Side-chain changes in a minibinder against a Desulfatibacillum ABC transporter protein

The binder covered a surface of helices and loops on an ABC transporter-related protein from Desulfatibacillum, where exposed hydrophobic side chains lay among arginines and glutamines. The 65-residue minibinder met this surface with two helices and the loop joining them.

Target sequence: MEDQTVLECRNLGFAYENNKDLFSEVNLKVPAGAFVQIQGASGTGKSTFLRLLNRLALPTKGSILFKGKDLQELEAPELRTRIVYLQQTPTLVQGSVRHNLLLPFRFAQNKKRQGPNNQELRMGLKRFMLDEISLEQTALDLSVGQRQRLCLLRAILLSPGVLLLDEPTSALDRDSRQAVVDVVNKLRREDNITMFLVAHTEFSIESEKVIYCTLHNGKMEVQ

Starting binder sequence: SLKEELREVQEEYFKALHNYDYPDQGYMAEAKELLQQAEKAESDEELEELIKQARETVRKLKESQ

Computed backbone of the complex, before any changes:
């Protein structure tokens, strides 16, 4: 019974420089462990909404609270280890799978954290249905579906409380899409991570904590 | 090497998104697109030009802080 609000939007709004609101008056309370599916036509601001939630974009109105504190009360590097945004296409770098998985632990703000050892990395790969790949192989040679799951694994290694998933299956065939959905369901069940999803096609999530939000006509409708 | 240069720009982009408040949305999108095109470059000349453009865009992203 998780009844603590982890994220709250209060009268949240965003507009580009042209005076017209992309959306406004968004009020939303998200309990820990919830899965939020954000729906709406292209151009309604779904990706922008995700970027507001971890301060990659600045709201024009209102505020966002994380565990009762305004997002502005945290330093950006700390916030981004707790609320992790995964861009529409995977952001891997030249180098090995190991290099990519450990990249966030080389940032100065994570210096004192013990990064995962090789056994932990291999267990993570198995957990994400990537047990056939080597830590030594070049990450950019992986298939798009494997890259997406690797980026999810990299995000989880930070032990975040919230994941923001921006079109995580848009470039994937049916089997690869299903693999991502299965990983997301596993994370929801086992790690109690709060998740926000923007996707063309709704995910089948096994949970009573699914919240549907629709961006339409500059407003967000919560169901 | 060009691959090492690509990695340097990719890591600078990743680090900027982790460390900076309110990064310029235009530069963020542009850098991402250029780096993805660089991953798919079919010649050294194309790769070198894309790295050059991506490095400049990431520099602007960092300086817009």
């Amino acid at each position: 019974m998780e009844d603590q609000t982890v994220l709250e939007c209060r009268n949240l709004g965003f507009a580009y420089e042209n005076n017209k609101d992309l959306f406004s008056e968004v009020n939303l309370k998200v309990p820990a462990g919830a899965f939020v599916q954000i729906q709406g036509a292209s151009g309604t601001g779904k990706s922008t909404f995700l970027r507001l939630l971890n301060r990659l974009a600045l709201p024009t109105k209102g505020s966002i609270l994380f565990k009762g504190k305004d997002l502005q009360e945290l330093e950006a590097p700390e916030l981004r280890t707790r609320i992790v945004y995964l861009q529409q296409t995977p952001t891997l770098v030249q180098g090995s799978v190991r290099h990519n998985l450990l990249l966030p632990f080389r940032f100065a703000q994570n210096k004192k954290r013990q990064g995962p050892n090789n056994q932990e990395l291999r267990m993570g790969l198995k957990r994400f249905m990537l047990d056939e790949i080597s830590l030594e192989q070049t990450a950019l040679d992986l298939s798009v579906g494997q890259r997406q799951r690797l980026c999810l694994l990299r995000a989880i290694l930070l032990s975040p409380g919230v994941l923001l998933l921006d079109e995580p299956t848009s470039a994937l065939d049916r089997d690869s899409r299903q693999a991502v959905v299965d990983v997301v369901n596993k994370l929801r069940r086992e790690d109690n991570i709060t998740m926000f999803l923007v996707a063309h096609t709704e995910f089948s999530i096994e949970s009573e904590k699914v919240i549907y939000c629709t961006l339409h006509n500059g407003k967000m409708e919560v169901q | 090497s060009l691959k090492e240069e690509l990695r340097e720009v990719q890591e600078e982009y990743f680090k900027a998104l982790h460390n900076y408040d309110y990064p310029d949305q235009g530069y963020m999108a542009e850098a991402k697109e250029l780096l993805q095109q660089a991953e798919k470059a079919e010649s050294d000349e194309e790769l070198e030009e894309l790295i050059k453009q991506a490095r400049e865009t990431v520099r602007k992203l960092k300086e817009s802080q």

In the starting complex, the binder's first helix ran across the target's Val93, Leu103, Pro104 and Phe107. Its loop lay against target Arg55, Leu56 and Arg80, and its second helix reached target Thr89 and Arg147. All structures and changes in binding came from computation, with none determined by experiment. Each mutant was built from and compared with the best design so far, called the reference. Below, mutated residues belong to the binder and their contact partners to the target.

The first mutant combined E11G and Y20Q. Glu11 had packed on Val93 and Leu103, hydrogen-bonded to His99 and formed a salt bridge with Arg106, while Tyr20 had a backbone hydrogen bond with Arg80. The mutant scored far below the reference and could not be placed reliably on the target. Glycine removes the side chain and tends to destabilize helices, either of which may have contributed.

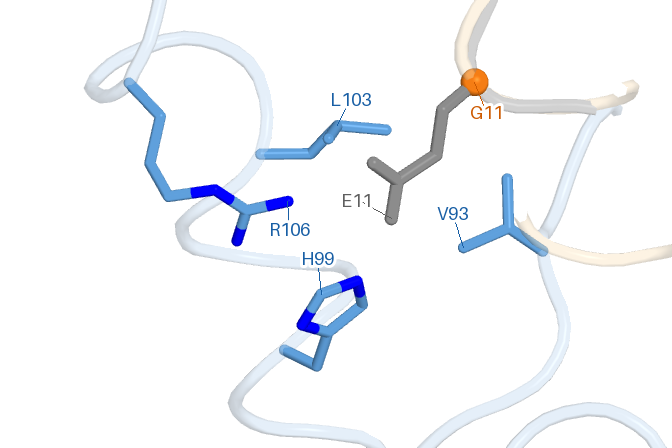
E11G overlaid on the reference pose, with the old side chain gray, the new residue orange and target Val93, His99, Leu103 and Arg106 blue. In every panel, a dashed line is a polar contact in that particular model; the text follows the consensus of the predictions, so the two can differ.

R7Y replaced an arginine resting on Val93 and Gln94, and N19H an asparagine that only grazed the target near Pro77. Predicted binding was much weaker, with no dependable binding mode. A rigid ring may have fitted poorly where the flexible arginine lay, though the histidine could also have been responsible.

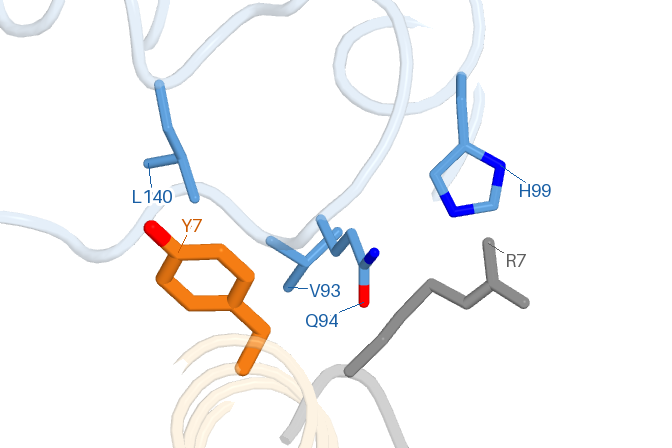
R7Y beside target Val93, Gln94, His99 and Leu140.

H18R and D21K altered a histidine packed on Phe107 and an aspartate paired with Arg55. By the model, this mutant was far less likely to bind, and its position was uncertain. Both mutations brought positive charge toward Arg55 and Arg80, making repulsion a plausible cause.

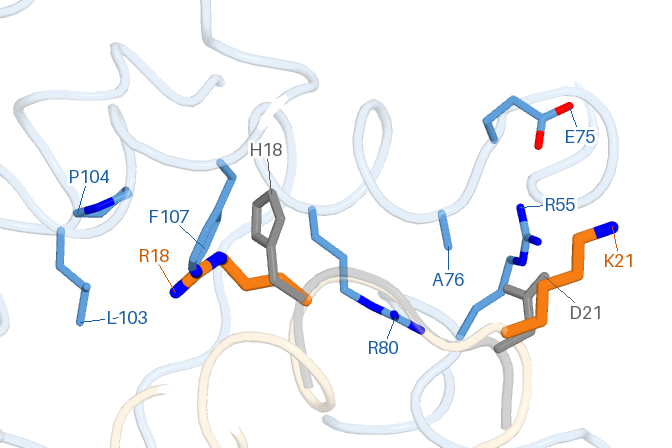
H18R and D21K overlaid on the reference pose, near target Arg55, Arg80 and Phe107.

D21F came with E39Y. Asp21 had formed its salt bridge with Arg55, and Glu39 another with Arg147 while touching Leu140. The score fell far below the reference, and no convincing complex emerged. Exchanging both acids for bulky rings probably suited this basic surface poorly.

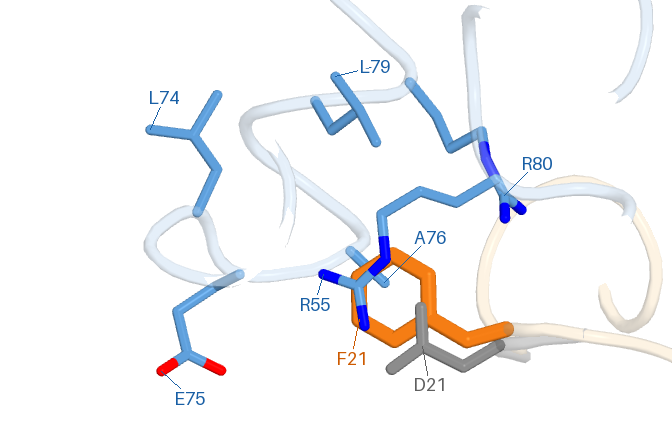
D21F near target Arg55, Ala76 and Arg80.

Y13S and F14E removed neighboring aromatics. Tyr13 had hydrogen-bonded to Gln87, and Phe14 had nestled among Leu103, Pro104, Phe107 and Arg154. The mutant was predicted to bind much more weakly and had no well-defined placement. Burying a carboxylate in that largely hydrophobic site would be costly, although the serine's share was unknown.

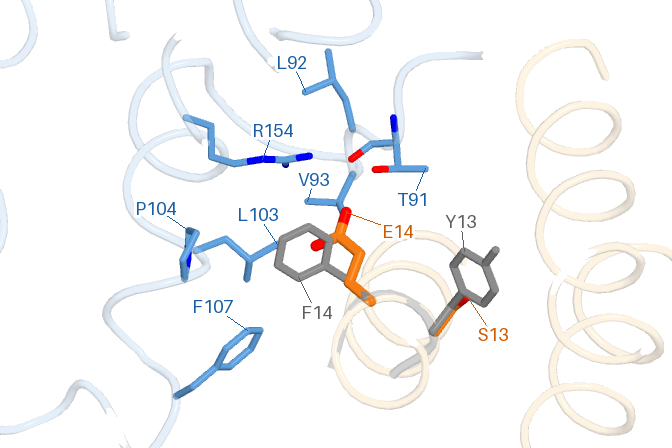
F14E and Y13S overlaid on the reference pose, by target Leu103, Pro104, Phe107 and Arg154.

Y20E changed the loop residue bonded through the backbone to Arg80, and E39L the partner of Arg147 and Leu140. The pair scored below the reference. The backbone bond survived and Leu39 still touched Leu140, leaving the lost salt bridge as the likeliest explanation.

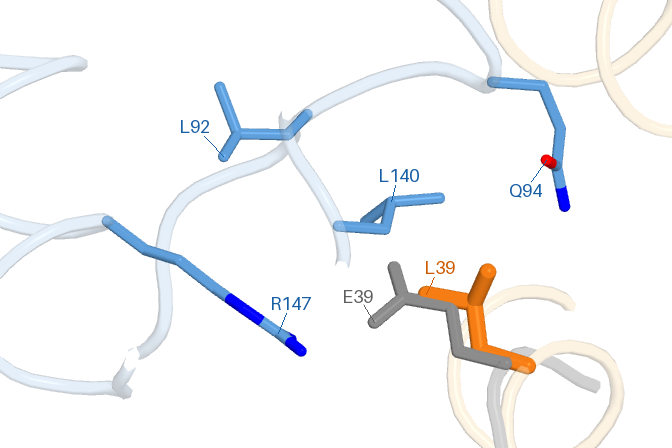
E39L beside target Leu140 and Arg147.

E11D shortened the acid that reached Arg106, while K15I replaced a lysine lying on Phe107. Binding was predicted to be far weaker. Asp11 kept His99 and Leu103 but lost Val93 and Arg106, and Ile15 stayed on Phe107. Hydrogen bonds to Gln87, Arg55 and Arg51 disappeared elsewhere, suggesting a shift of the whole binder.

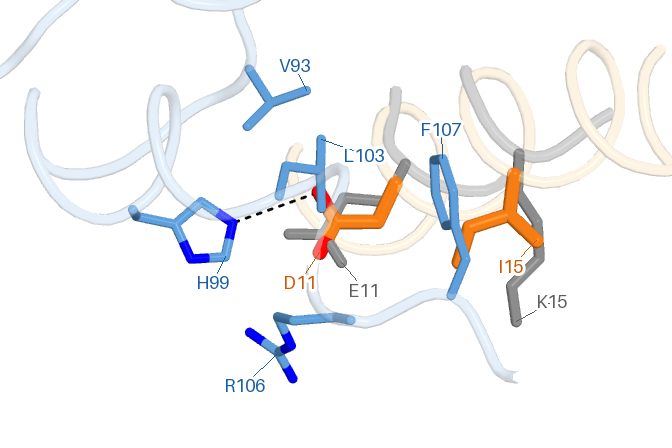
E11D and K15I near target His99, Leu103, Arg106 and Phe107.

K15V was paired with E39L, again changing the residues on Phe107 and Arg147. The model judged this mutant less likely to bind. Val15 retained Phe107, and Leu39 touched Leu140 without a salt bridge. That loss was common to both E39L mutants, which strengthened the case for an acid here without isolating its effect.

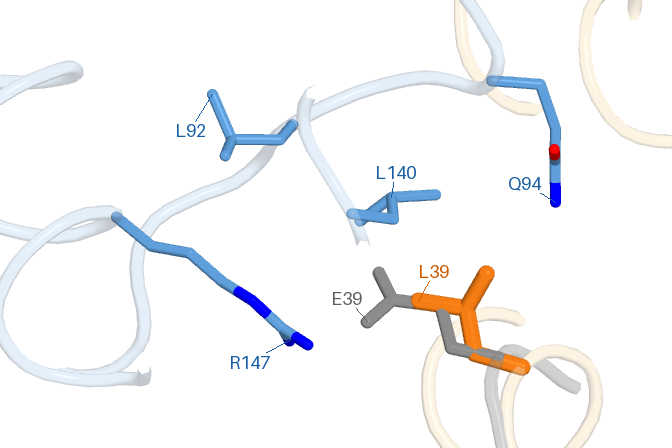
E39L with target Leu92, Gln94, Leu140 and Arg147.

Y13F removed the hydroxyl bonded to Gln87, and Q36S shortened a glutamine that packed on and hydrogen-bonded to Thr89. The score was essentially unchanged, and the reference was kept. Neither new residue held a lasting contact, while binder Asp21 gained a salt bridge with Arg80. The original bonds were apparently dispensable or compensated.

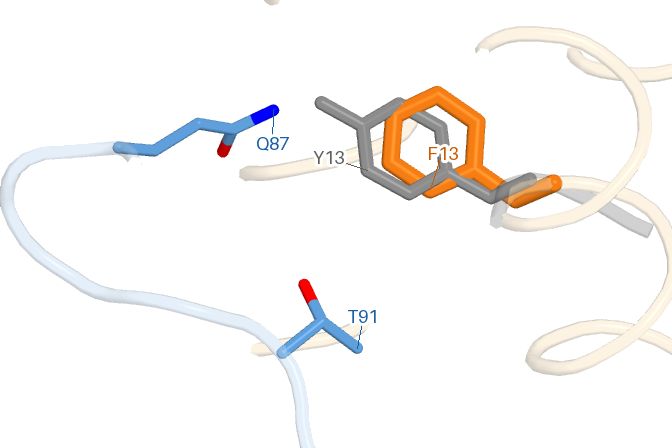
Y13F near target Gln87 and Thr91.

L6F enlarged a leucine resting on Gln94, and E11T replaced the glutamate bonded to His99 and Arg106. Predicted binding stayed about level, so the reference stood. Both new residues merely brushed the target, but binder Arg7 gained a hydrogen bond to the Gln94 backbone and binder Leu17 reached Leu56. The polar contacts of Glu11 thus seemed replaceable in this setting.

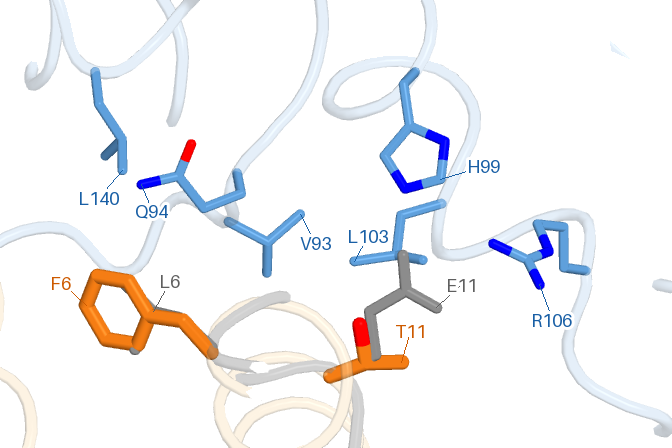
E11T and L6F near target Val93, Gln94, Leu103 and Arg106.

N19Q lengthened the asparagine at the interface edge, and P23F replaced a proline packed on Leu56. This mutant scored about level with the reference and was not retained. Gln19 hydrogen-bonded to Gln109, and Phe23 packed on Leu56 and bonded to it through the backbone. Binder Tyr22 lost its hold on Arg55, perhaps cancelling those gains.

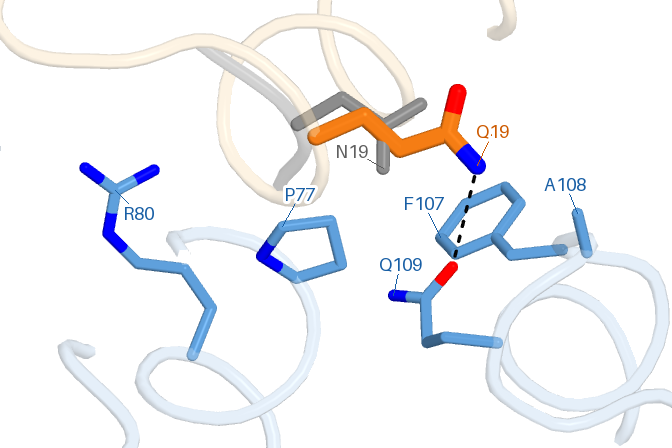
N19Q near target Pro77, Arg80 and Gln109.

E11G removed the side chain spanning Val93, His99, Leu103 and Arg106, now alongside N19S at the lightly touching edge. The mutant was far less likely to bind, by the model. Gly11 only skimmed Val93, Ser19 remained peripheral, and binder Gln25 lost its bond to Arg51. Since threonine had been tolerated without the salt bridge, helix destabilization may have added to glycine's cost.

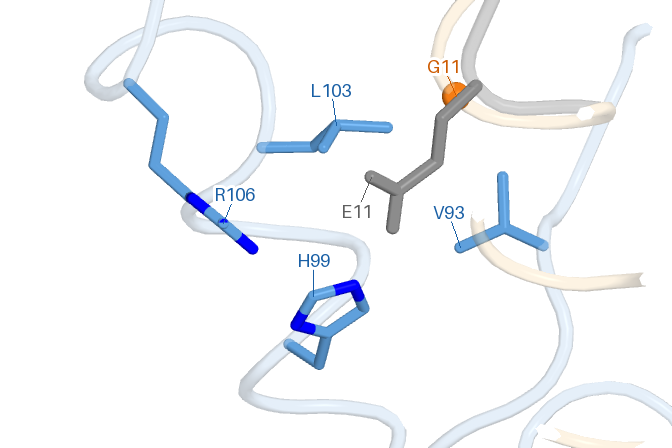
E11G beside target Val93, His99, Leu103 and Arg106.

K32Y and Q36D lay in the second helix, where Lys32 had packed on Gln87 and Thr89, and Gln36 had bonded to Thr89. The pair scored far below the reference. Tyr32 kept the packing and added hydrogen bonds to Thr89, whereas Asp36 made no steady contact. Serine had lost the same contact without a penalty, so the contacts did not explain this result.

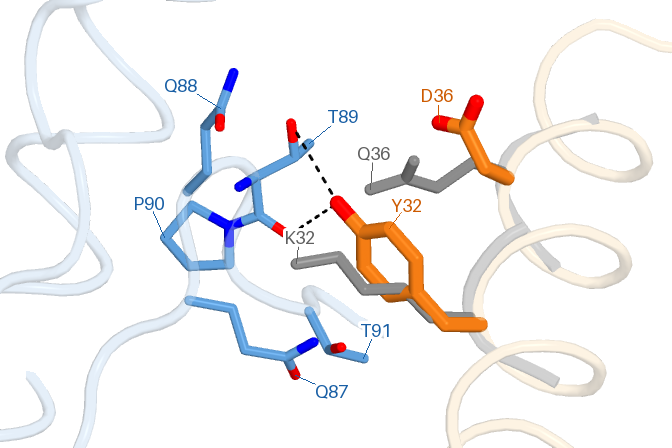
K32Y and Q36D near target Gln87 and Thr89.

Y20L and D21P changed the loop residues with the backbone bond to Arg80 and the salt bridge to Arg55. The mutant was predicted to bind more tightly and became the reference, carrying both mutations forward. Leu20 kept its bond, and the Pro21 backbone accepted hydrogen bonds from both arginines. Binder His18 also reached Thr81 and binder Met28 reached Leu56, although some contacts of Tyr13 and Tyr22 were lost. Proline may have fixed the loop in a suitable shape, an effect that lysine or phenylalanine would not offer.

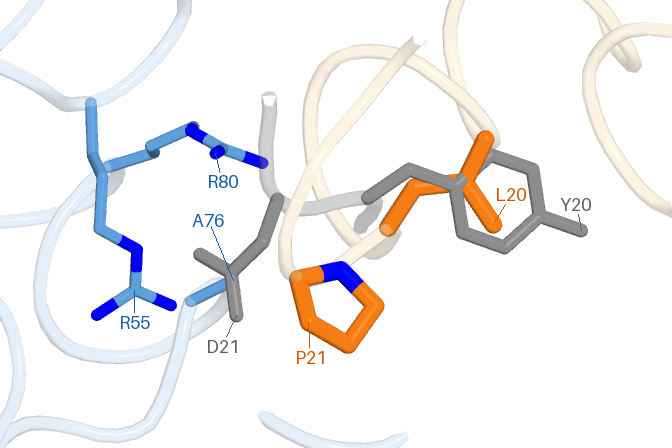
D21P and Y20L beside target Arg55, Ala76 and Arg80.

R7N and Q10V replaced an arginine now resting on Gln94 and His99, and a glutamine that packed on Val93 and bonded to the Gln94 backbone. Predicted binding weakened greatly. Asn7 took over the backbone bond but lost His99, and Val10 kept only Val93. Both residues favor helices less than those they replaced, which may have outweighed the preserved contacts.

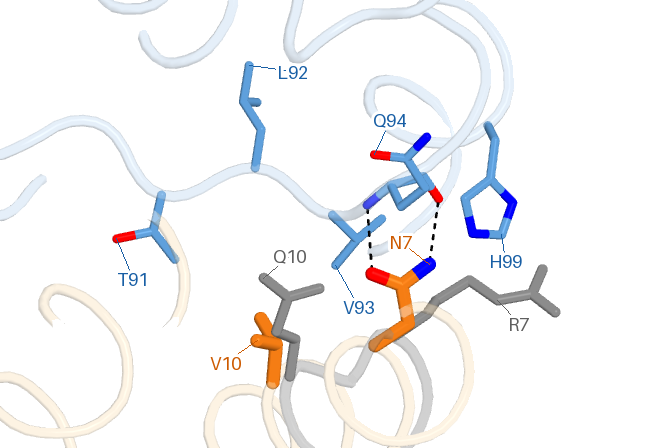
R7N and Q10V near target Val93, Gln94 and His99.

Y22R altered a tyrosine lying on Arg55 and Leu58, and P23M the proline on Leu56. The score hardly moved, and the reference was unchanged. Arg22 kept only Leu58 and Met23 stayed on Leu56, while binder Pro21 lost its bond to Arg80. This end of the loop appeared tolerant of different side chains.

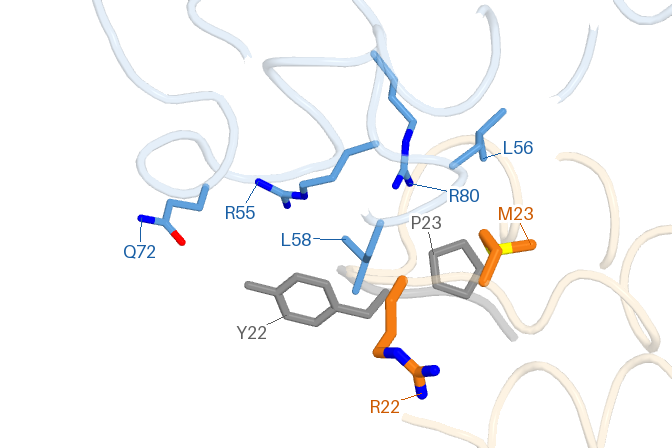
Y22R and P23M near target Arg55, Leu56 and Leu58.

K3G removed a lysine touching Gln94, and F14W enlarged the ring among Leu103, Pro104, Phe107 and Arg154. The mutant was predicted to bind more weakly. Trp14 kept the same partners, while Gly3 scarcely reached Gln94. Crowding by the larger ring or fraying of the helix could each have been the cause.

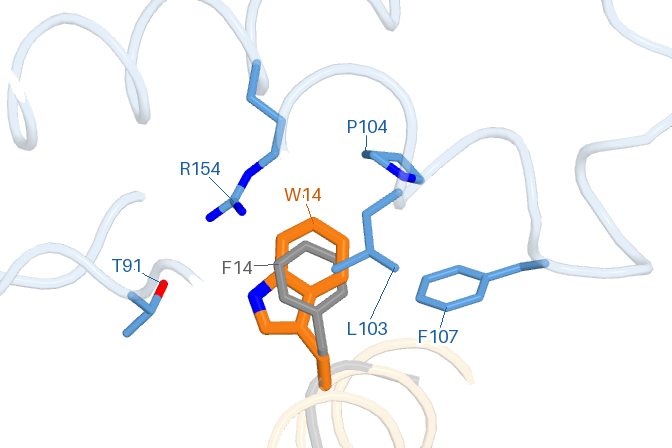
F14W among target Leu103, Pro104, Phe107 and Arg154.

K15E reversed the charge of the residue on Phe107. It came with H18M, at a histidine that now hydrogen-bonded to Pro77 and Thr81 and packed against them, Arg80 and Phe107. The mutant scored above the reference and replaced it. Glu15 still lay on Phe107, and Met18 gave up the hydrogen bonds to pack on Pro104 and Phe107. Better hydrophobic coverage and a charge suited to the basic surface may both have helped.

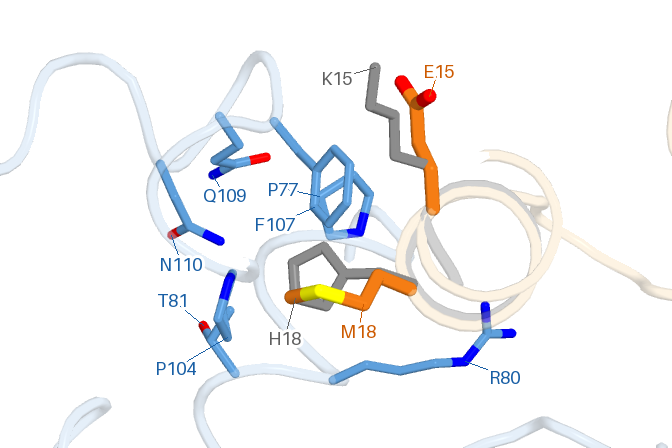
H18M and K15E near target Pro77, Thr81, Pro104 and Phe107.

This mutant was the best design overall, carrying K15E, H18M, Y20L and D21P. It scored above the starting binder and had a confidently predicted interface.

Final binder sequence: SLKEELREVQEEYFEALMNLPYPDQGYMAEAKELLQQAEKAESDEELEELIKQARETVRKLKESQ

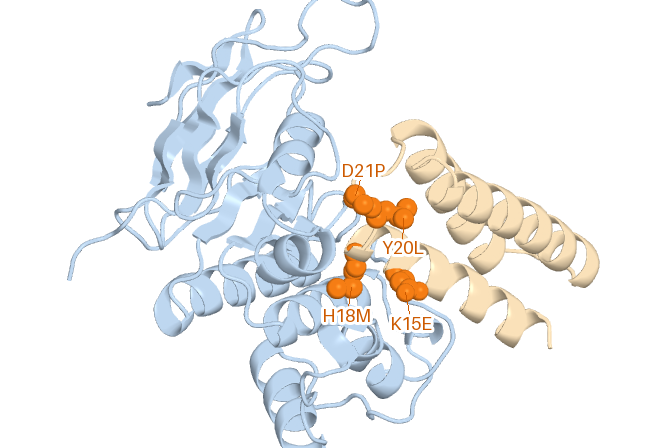
The final complex, with the target pale blue, the binder pale orange and the side chains that differ from the start as orange spheres.

Taken together, the predictions favored hydrophobic cover for the target's Leu103, Pro104 and Phe107, supplied by binder Phe14 and Met18, with Glu15 alongside. They favored a Leu20–Pro21 loop presenting its backbone to target Arg55 and Arg80. Binder Arg7 and Gln10 were best left along target Val93 and Gln94, and Glu11 and Glu39 facing target Arg106 and Arg147, although threonine was tolerated at position 11. Binder positions 13, 22 and 23 allowed some variation. Because mutations always came in pairs, each preference remained an inference. The changes to avoid, by the model, were glycine in the first helix, an acid or a larger ring at position 14, added positive charge at positions 18 and 21, loss of the acid at position 39, and the Tyr32–Asp36 combination.